# Substitutions in an antibody Fv directed at a Nocardia cold-shock protein

The target was a cold-shock protein from Nocardia, with the sequence: MPGWQRGQVAWFNAEKGFGYLTSATGDAVFVDYRTIDMPGYKTLSPGQAVVFTLTHTSGGPEATQVLPFPRTGDEL

The starting heavy and light variable domains were: VH: QVQLVQSGAEVKKPGASVKVSCKAFGYTFKYQAIHWVRQAPGQGLEWVGWILGLDGNTRYAQKFQGRVTMTRDTSISTAYMELSRLRSDDTAVYYCARLAEDYYGNFSAYWGQGTMVTVSS VL: DIQMTQSPSSVSASVGDRVTIACQASQSVEDYLNWYQQRPGKAPQLLIYKASSLQSGVPSRFSGSGSGTDFTLTINSLQPEDFATYYCQQLGDTGVTFGGGTKLEIK

Computed backbone of the complex, before any changes:
Amino acid sequence: MPGWQRGQVAWFNAEKGFGYLTSATGDAVFVDYRTIDMPGYKTLSPGQAVVFTLTHTSGGPEATQVLPFPRTGDEL
Amino acid sequence: QVQLVQSGAEVKKPGASVKVSCKAFGYTFKYQAIHWVRQAPGQGLEWVGWILGLDGNTRYAQKFQGRVTMTRDTSISTAYMELSRLRSDDTAVYYCARLAEDYYGNFSAYWGQGTMVTVSS
Amino acid sequence: DIQMTQSPSSVSASVGDRVTIACQASQSVEDYLNWYQQRPGKAPQLLIYKASSLQSGVPSRFSGSGSGTDFTLTINSLQPEDFATYYCQQLGDTGVTFGGGTKLEIK
Repeated sequence: MPGWQRGQVAWFNAEKGFGYLTSATGDAVFVDYRTIDMPGYKTLSPGQAVVFTLTHTSGGPEATQVLPFPRTGDEL
Repeated sequence: QVQLVQSGAEVKKPGASVKVSCKAFGYTFKYQAIHWVRQAPGQGLEWVGWILGLDGNTRYAQKFQGRVTMTRDTSISTAYMELSRLRSDDTAVYYCARLAEDYYGNFSAYWGQGTMVTVSS
Repeated sequence: DIQMTQSPSSVSASVGDRVTIACQASQSVEDYLNWYQQRPGKAPQLLIYKASSLQSGVPSRFSGSGSGTDFTLTINSLQPEDFATYYCQQLGDTGVTFGGGTKLEIK
């Protein structure tokens, strides 16, 4: 089972659909818009709290699922 | 094997600055933060801040804002912590540390050997 | 910054005793709370992560519990190598905070 981690959005380019998260330990994690679980146009704002899962790639850690925090409702 | 190797002991006068280095081995420096933690003689651990290898982004403890500057050189996998306007209560061992949380949520921690900084008049 | 209050500041105990150390956060840190052991002259070593998970190689006599704001570290059947100083550490959005430490001394 993947572990959910806490983090914040470092930056996100809404036009290009990608950015980076900062984990609780300060690590950089790549995020692609397709992994963001939210309604509507998928975007994030600097400093926004998230929870996420990741995998390691040759290009570094990448998020596999990103949830804005707090999540709407009790669905977790 | 992850290893952090720090620069040697320093003796400074009040008002000076000190710059401590931390060279990382055995992992990918670029995507991971290096933390700095200090410990005055007989006292507890005090977090100073972290620096991220990727872009040089930093986060500093409030107490050190304005006096600490962290930098890095990714080409030699080295992080630096500089503390300015030193005073006697900055006398401490300064550690660098790598903290990590993996895919399963497991933590690991690796510490440098520590650098003694002595500030005396 | 989140404040971490650790108690007691010191405890005197004998080999074989059970010891409990407490840590309280000024606001919820959920389970992002680690425990470290530090022997004199050495760097700290991670003992427990995320409140209750034992780091690899740590003896089962160590255990952690709690979530939110109140956390405990318990050492069952103390051994000579357990006489050290123990620190809690929170990780969060504003950075890292350590507790003040608990020195465990031989009686």

The site comprised target strand residues including Q5, R6, Y20, D27 and H56, and loop residues including T25 and G59. Numbering is sequential along each chain. All structures and outcomes were computed, and no affinity was measured. Each variant was compared with the parent sequence, the best design up to that point.

1. Given heavy L54F + light D93G, the variant was expected to bind less well than the parent sequence. Phenylalanine still lay against target Y20, whereas glycine lost the contact with target Q8, a possible source of the decline.

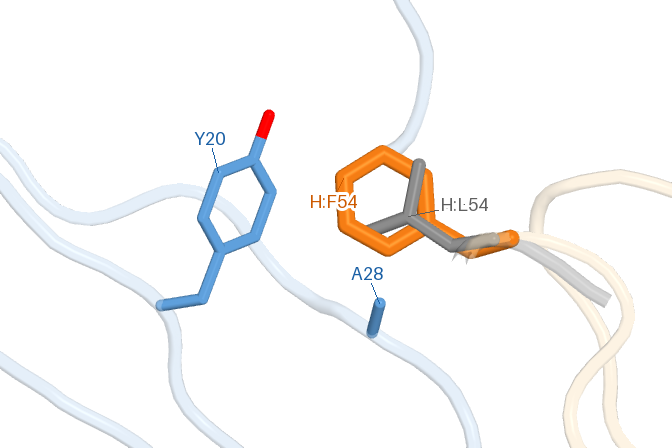
Heavy L54F near target Y20 and A28, with the old side chain gray, the new orange and target residues blue. Each close-up shows one of several predicted models, with close polar atoms joined by dashes; only those that persist from model to model count as bonds in the text.

2. Swapped into the parent sequence, heavy Y31R + L99N greatly impaired predicted binding. The tyrosine had covered target G59, G60 and P61, and the leucine had met target T25. Neither replacement could be placed reliably.

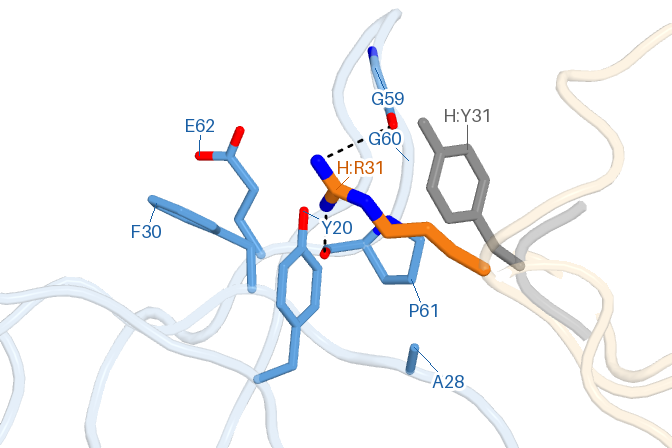
Heavy Y31R near target G59, G60 and P61.

3. The effect of heavy E101M + light E30K was weaker predicted binding. Light E30 had formed a salt bridge with target R6, which lysine might repel, although the modelled complex was too uncertain to show this.

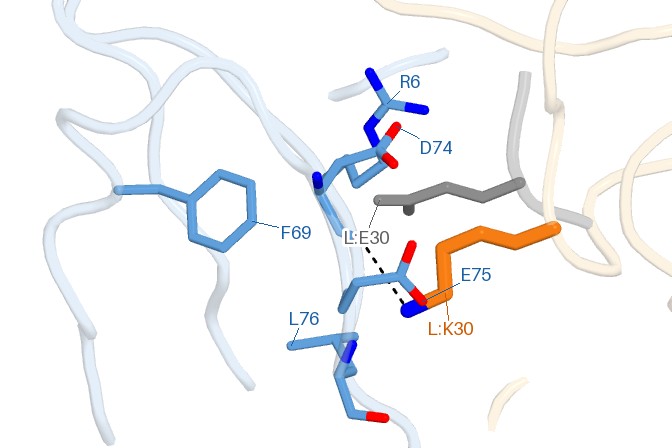
Light E30K near target R6 and F69.

4. With heavy Y31W + E101D + Y103F, the variant was expected to fall far short of the parent sequence. The original residues had touched target G59, Q5 and P2, respectively. Each substitution conserved chemical class, and no dependable structure explained the loss.

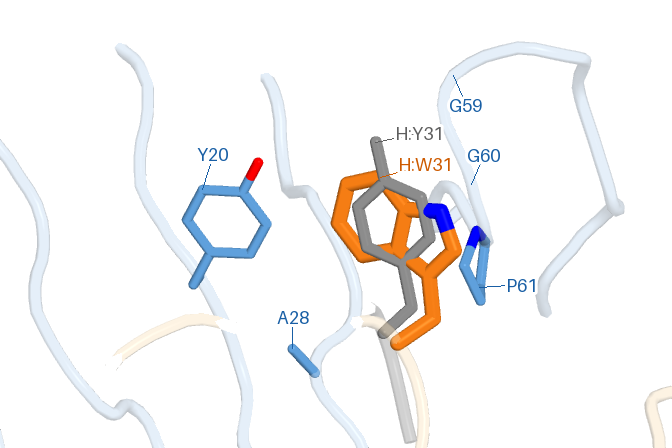
Heavy Y31W near target A28, G59 and P61.

5. Introducing heavy Q32N + F107N sharply weakened predicted binding. The smaller asparagines may have failed to preserve contacts with target D27 and T25, but their placement was uncertain.

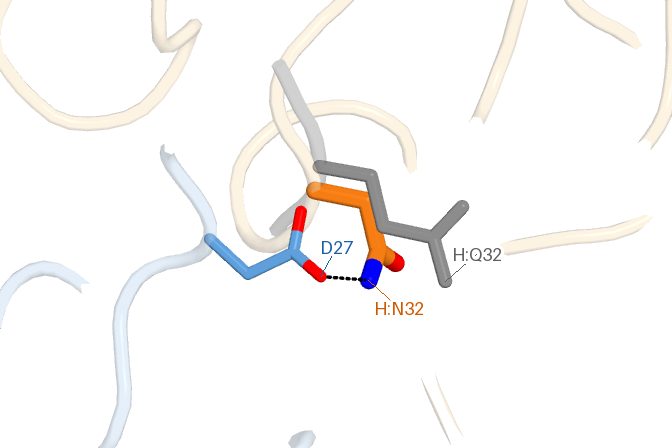
Heavy Q32N beside target D27.

6. For heavy L99R + light D93W, predicted engagement was much reduced. Larger side chains replaced those touching target T25 and Q8; without a reliable model, crowding remained a conjecture.

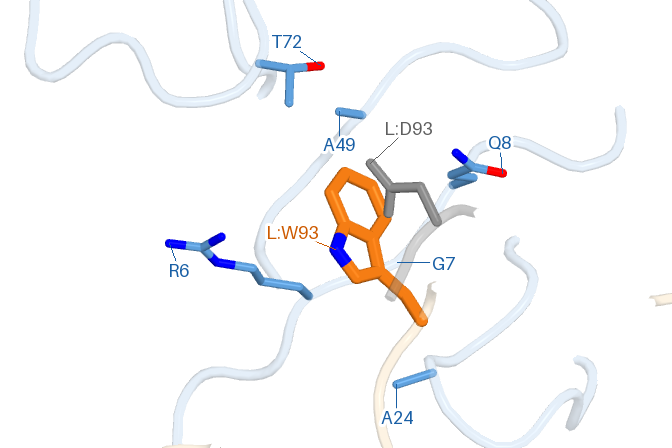
Light D93W near target R6 and Q8.

7. Given heavy Y103D + light Y32E, the variant was expected to trail the parent sequence. The heavy tyrosine had rested on target P2 and L54, the light on target R6 and A24. The new contacts were unresolved.

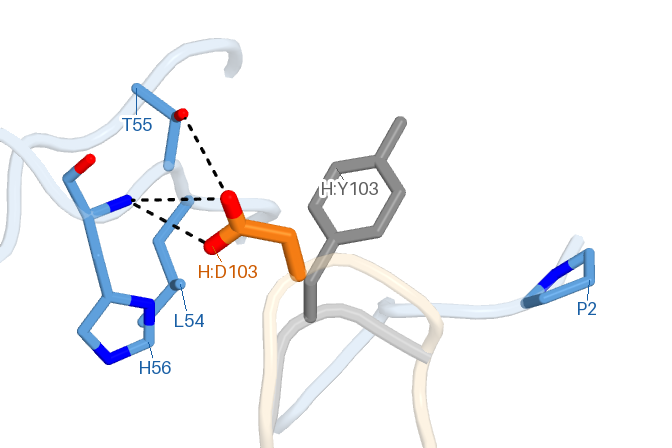
Heavy Y103D near target P2, L54, T55 and H56.

8. Placed in the parent sequence, heavy E101I + Y103D boosted predicted binding. Isoleucine reached target T25 as well as Q5, while aspartate exchanged ring packing for hydrogen bonds to target T55 and H56. Since variant 7 shared heavy Y103D, the accompanying substitution evidently mattered. Both substitutions were carried forward.

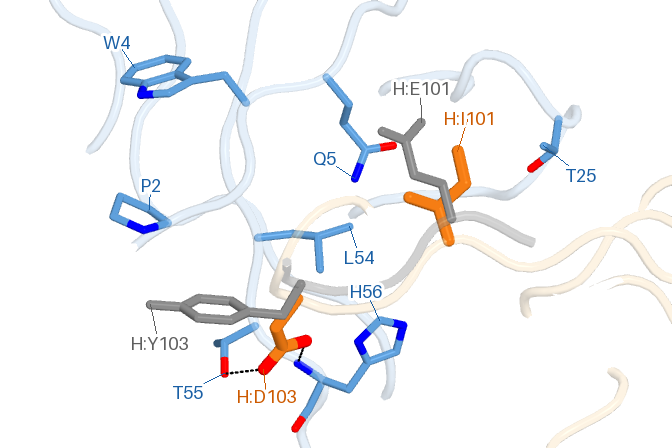
Heavy E101I + Y103D near target Q5, T25, T55 and H56.

9. The effect of heavy L54W + I101F was a large fall in predicted binding. Tryptophan kept target Y20 but lost A28, phenylalanine retained target Q5 and T25, and light T94 left target Q8. These modest changes scarcely explained the fall.

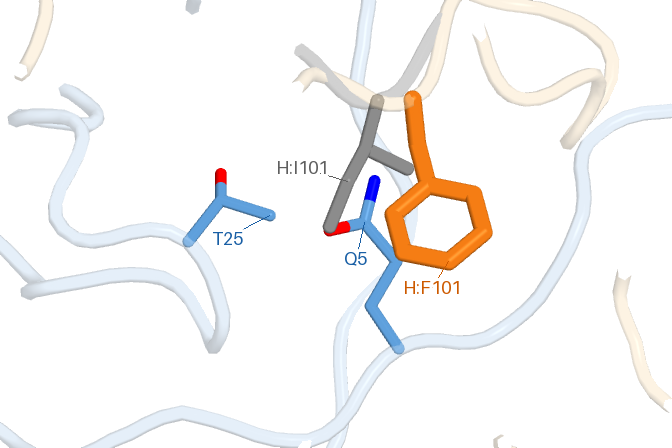
Heavy I101F near target Q5 and T25.

10. With heavy Q32Y + light E30D, the variant was expected to surpass the parent sequence. Where glutamine had grazed target D27, the broader tyrosine ring lay against target D27, H56 and P61, plausibly filling unused space. The shorter aspartate preserved the salt bridge to target R6. Both were retained.

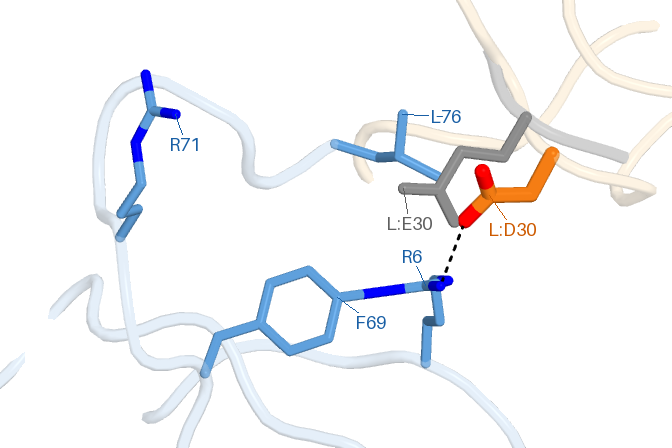
Light E30D near target R6 and F69.

11. Introducing heavy Y32L + heavy L99I + light L91F impaired predicted binding. Heavy position 32 lost target H56, and heavy position 99 lost its backbone hydrogen bond to target T25; either could have contributed. Light F91 still touched target A24.

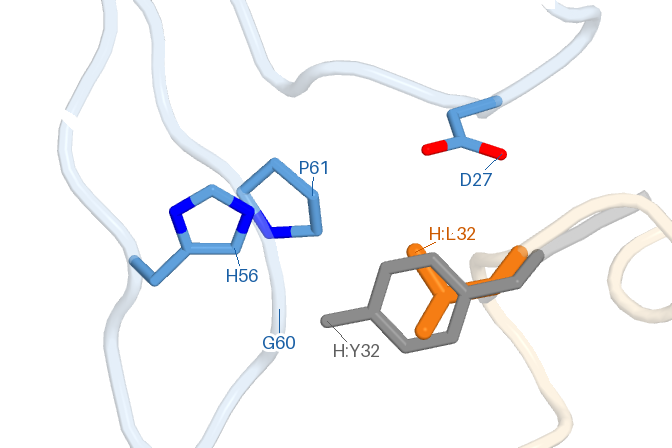
Heavy Y32L near target D27, H56 and P61.

12. For heavy D102W + heavy F107D + light D93S, predicted engagement dropped steeply. All three original contacts had been marginal. Tryptophan settled against target Q5 while heavy I101 lost target Q5, T25 and H56, suggesting a disturbed loop.

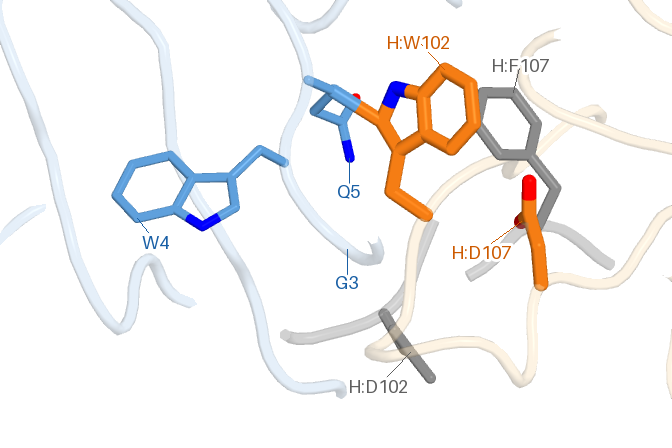
Heavy D102W + F107D near target G3, W4 and Q5, with the old binder laid onto the new pose.

13. Given heavy L99Y + I101Y, the variant was expected roughly to equal the parent sequence. Both rings met target T25, so aromatic bulk appeared tolerable here, and gains and losses elsewhere may have balanced. Neither was kept.

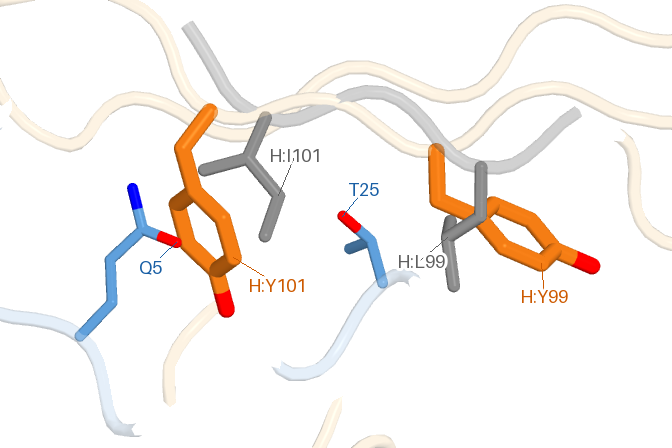
Heavy L99Y + I101Y near target Q5 and T25.

14. Swapping in heavy Y104F + light Y32A left predicted binding about the same. Alanine gave up target Q5, R6 and A24, while heavy F104 gained a backbone hydrogen bond to target G3. The light tyrosine was presumably either dispensable or compensated for. The parent sequence stood.

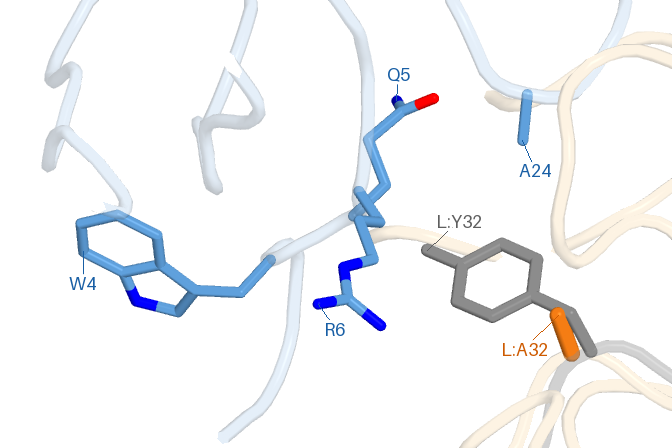
Light Y32A near target Q5, R6 and A24.

15. The effect of heavy A100N + light S28E + light V29I was stronger predicted binding. None of these positions had held a steady contact. Light E28 now formed a salt bridge and a backbone hydrogen bond with target R6, which also bonded to the light G92 backbone. The other replacements only brushed the target. Charge pairing was a plausible cause, though not isolated, and all three were carried forward.

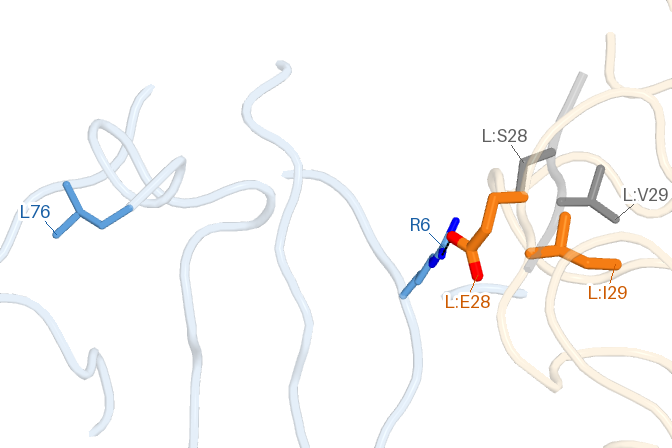
Light S28E + V29I near target R6 and L76.

16. With heavy Y31L + heavy D103Y + light E28K, the variant was expected to bind far more weakly. Leucine kept only target G60, the restored tyrosine forfeited hydrogen bonds to target T55 and H56, and lysine removed a salt bridge to target R6. Their individual costs could not be separated.

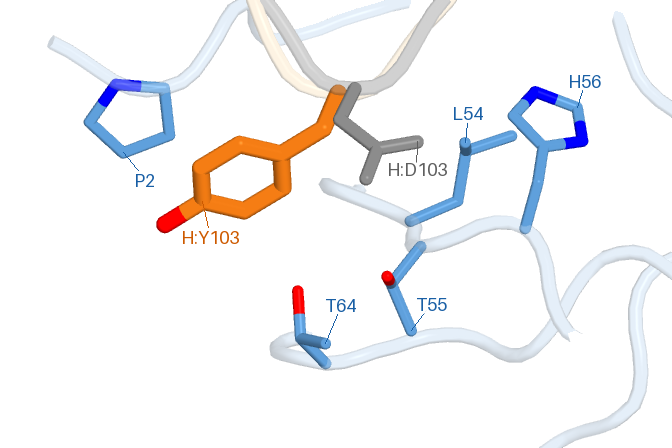
Heavy D103Y near target P2, L54, T55 and H56.

17. Placed in the parent sequence, heavy Y32L + heavy Y104L + light Y32S severely impaired predicted binding. Heavy L32 again missed target H56, and the other two replacements made no steady contact. Light E28 also lost its backbone hydrogen bond to target R6, so the losses may have accumulated.

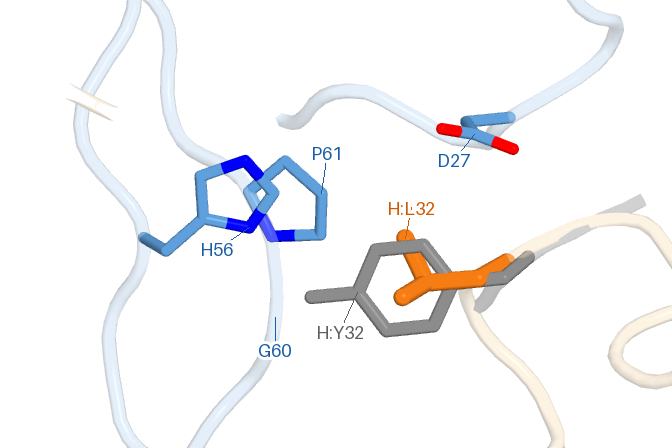
Heavy Y32L near target D27, H56 and P61.

18. For heavy L99M + D102K, predicted engagement was greatly reduced. Methionine kept the backbone hydrogen bond to target T25 but not the packing. Lysine moved against target H56 while heavy D103 lost its hydrogen bond to that side chain, suggesting interference between neighbours.

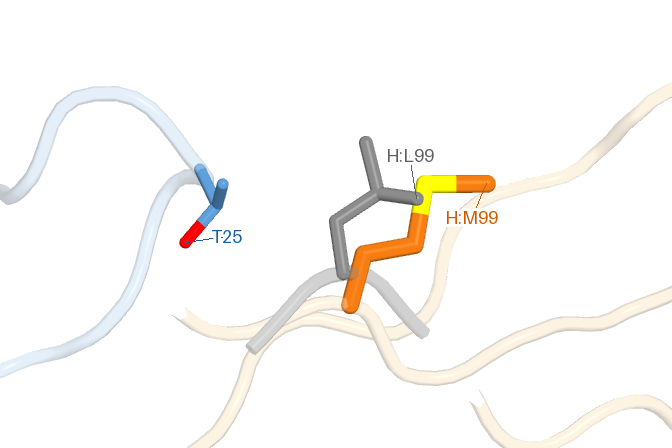
Heavy L99M beside target T25.

Variant 15 was the best overall, with a confidently modelled interface and far better predicted binding than the start. It carried heavy Q32Y + A100N + E101I + Y103D and light S28E + V29I + E30D.

Its sequence was: VH: QVQLVQSGAEVKKPGASVKVSCKAFGYTFKYYAIHWVRQAPGQGLEWVGWILGLDGNTRYAQKFQGRVTMTRDTSISTAYMELSRLRSDDTAVYYCARLNIDDYGNFSAYWGQGTMVTVSS VL: DIQMTQSPSSVSASVGDRVTIACQASQEIDDYLNWYQQRPGKAPQLLIYKASSLQSGVPSRFSGSGSGTDFTLTINSLQPEDFATYYCQQLGDTGVTFGGGTKLEIK

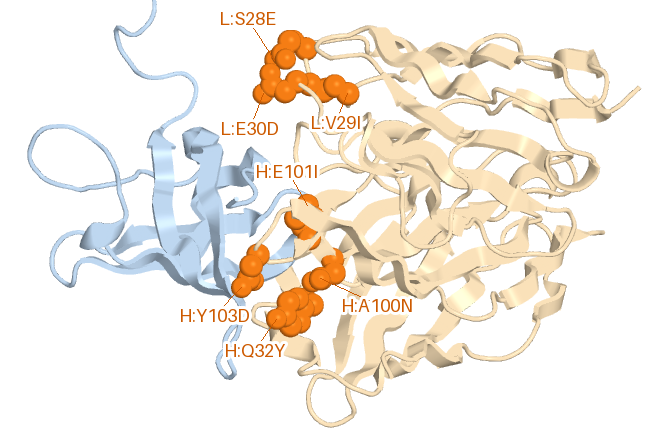
The final complex, with the target pale blue, the binder pale orange and side chains differing from the start as orange spheres.

The predictions favored tyrosine at heavy 31, over target G59 to P61, and at heavy 32, against target D27, H56 and P61. They also favored nonpolar packing on target T25 from heavy L99 and I101, where paired tyrosines were tolerated, and a short hydrogen-bond acceptor, heavy D103, facing target T55 and H56. Acidic residues at light 28 and 30 complemented target R6. Heavy A33, H35, W50 and L52 contacted the target stretch from T22 to A28 but were never varied.

Because substitutions always came in groups, the features to avoid were inferred from combinations. The predictions disfavored variants that placed lysine near target R6, replaced heavy Y31, shrank heavy Y32 to leucine, enlarged heavy L54 or D102, or put asparagine or arginine at heavy 99.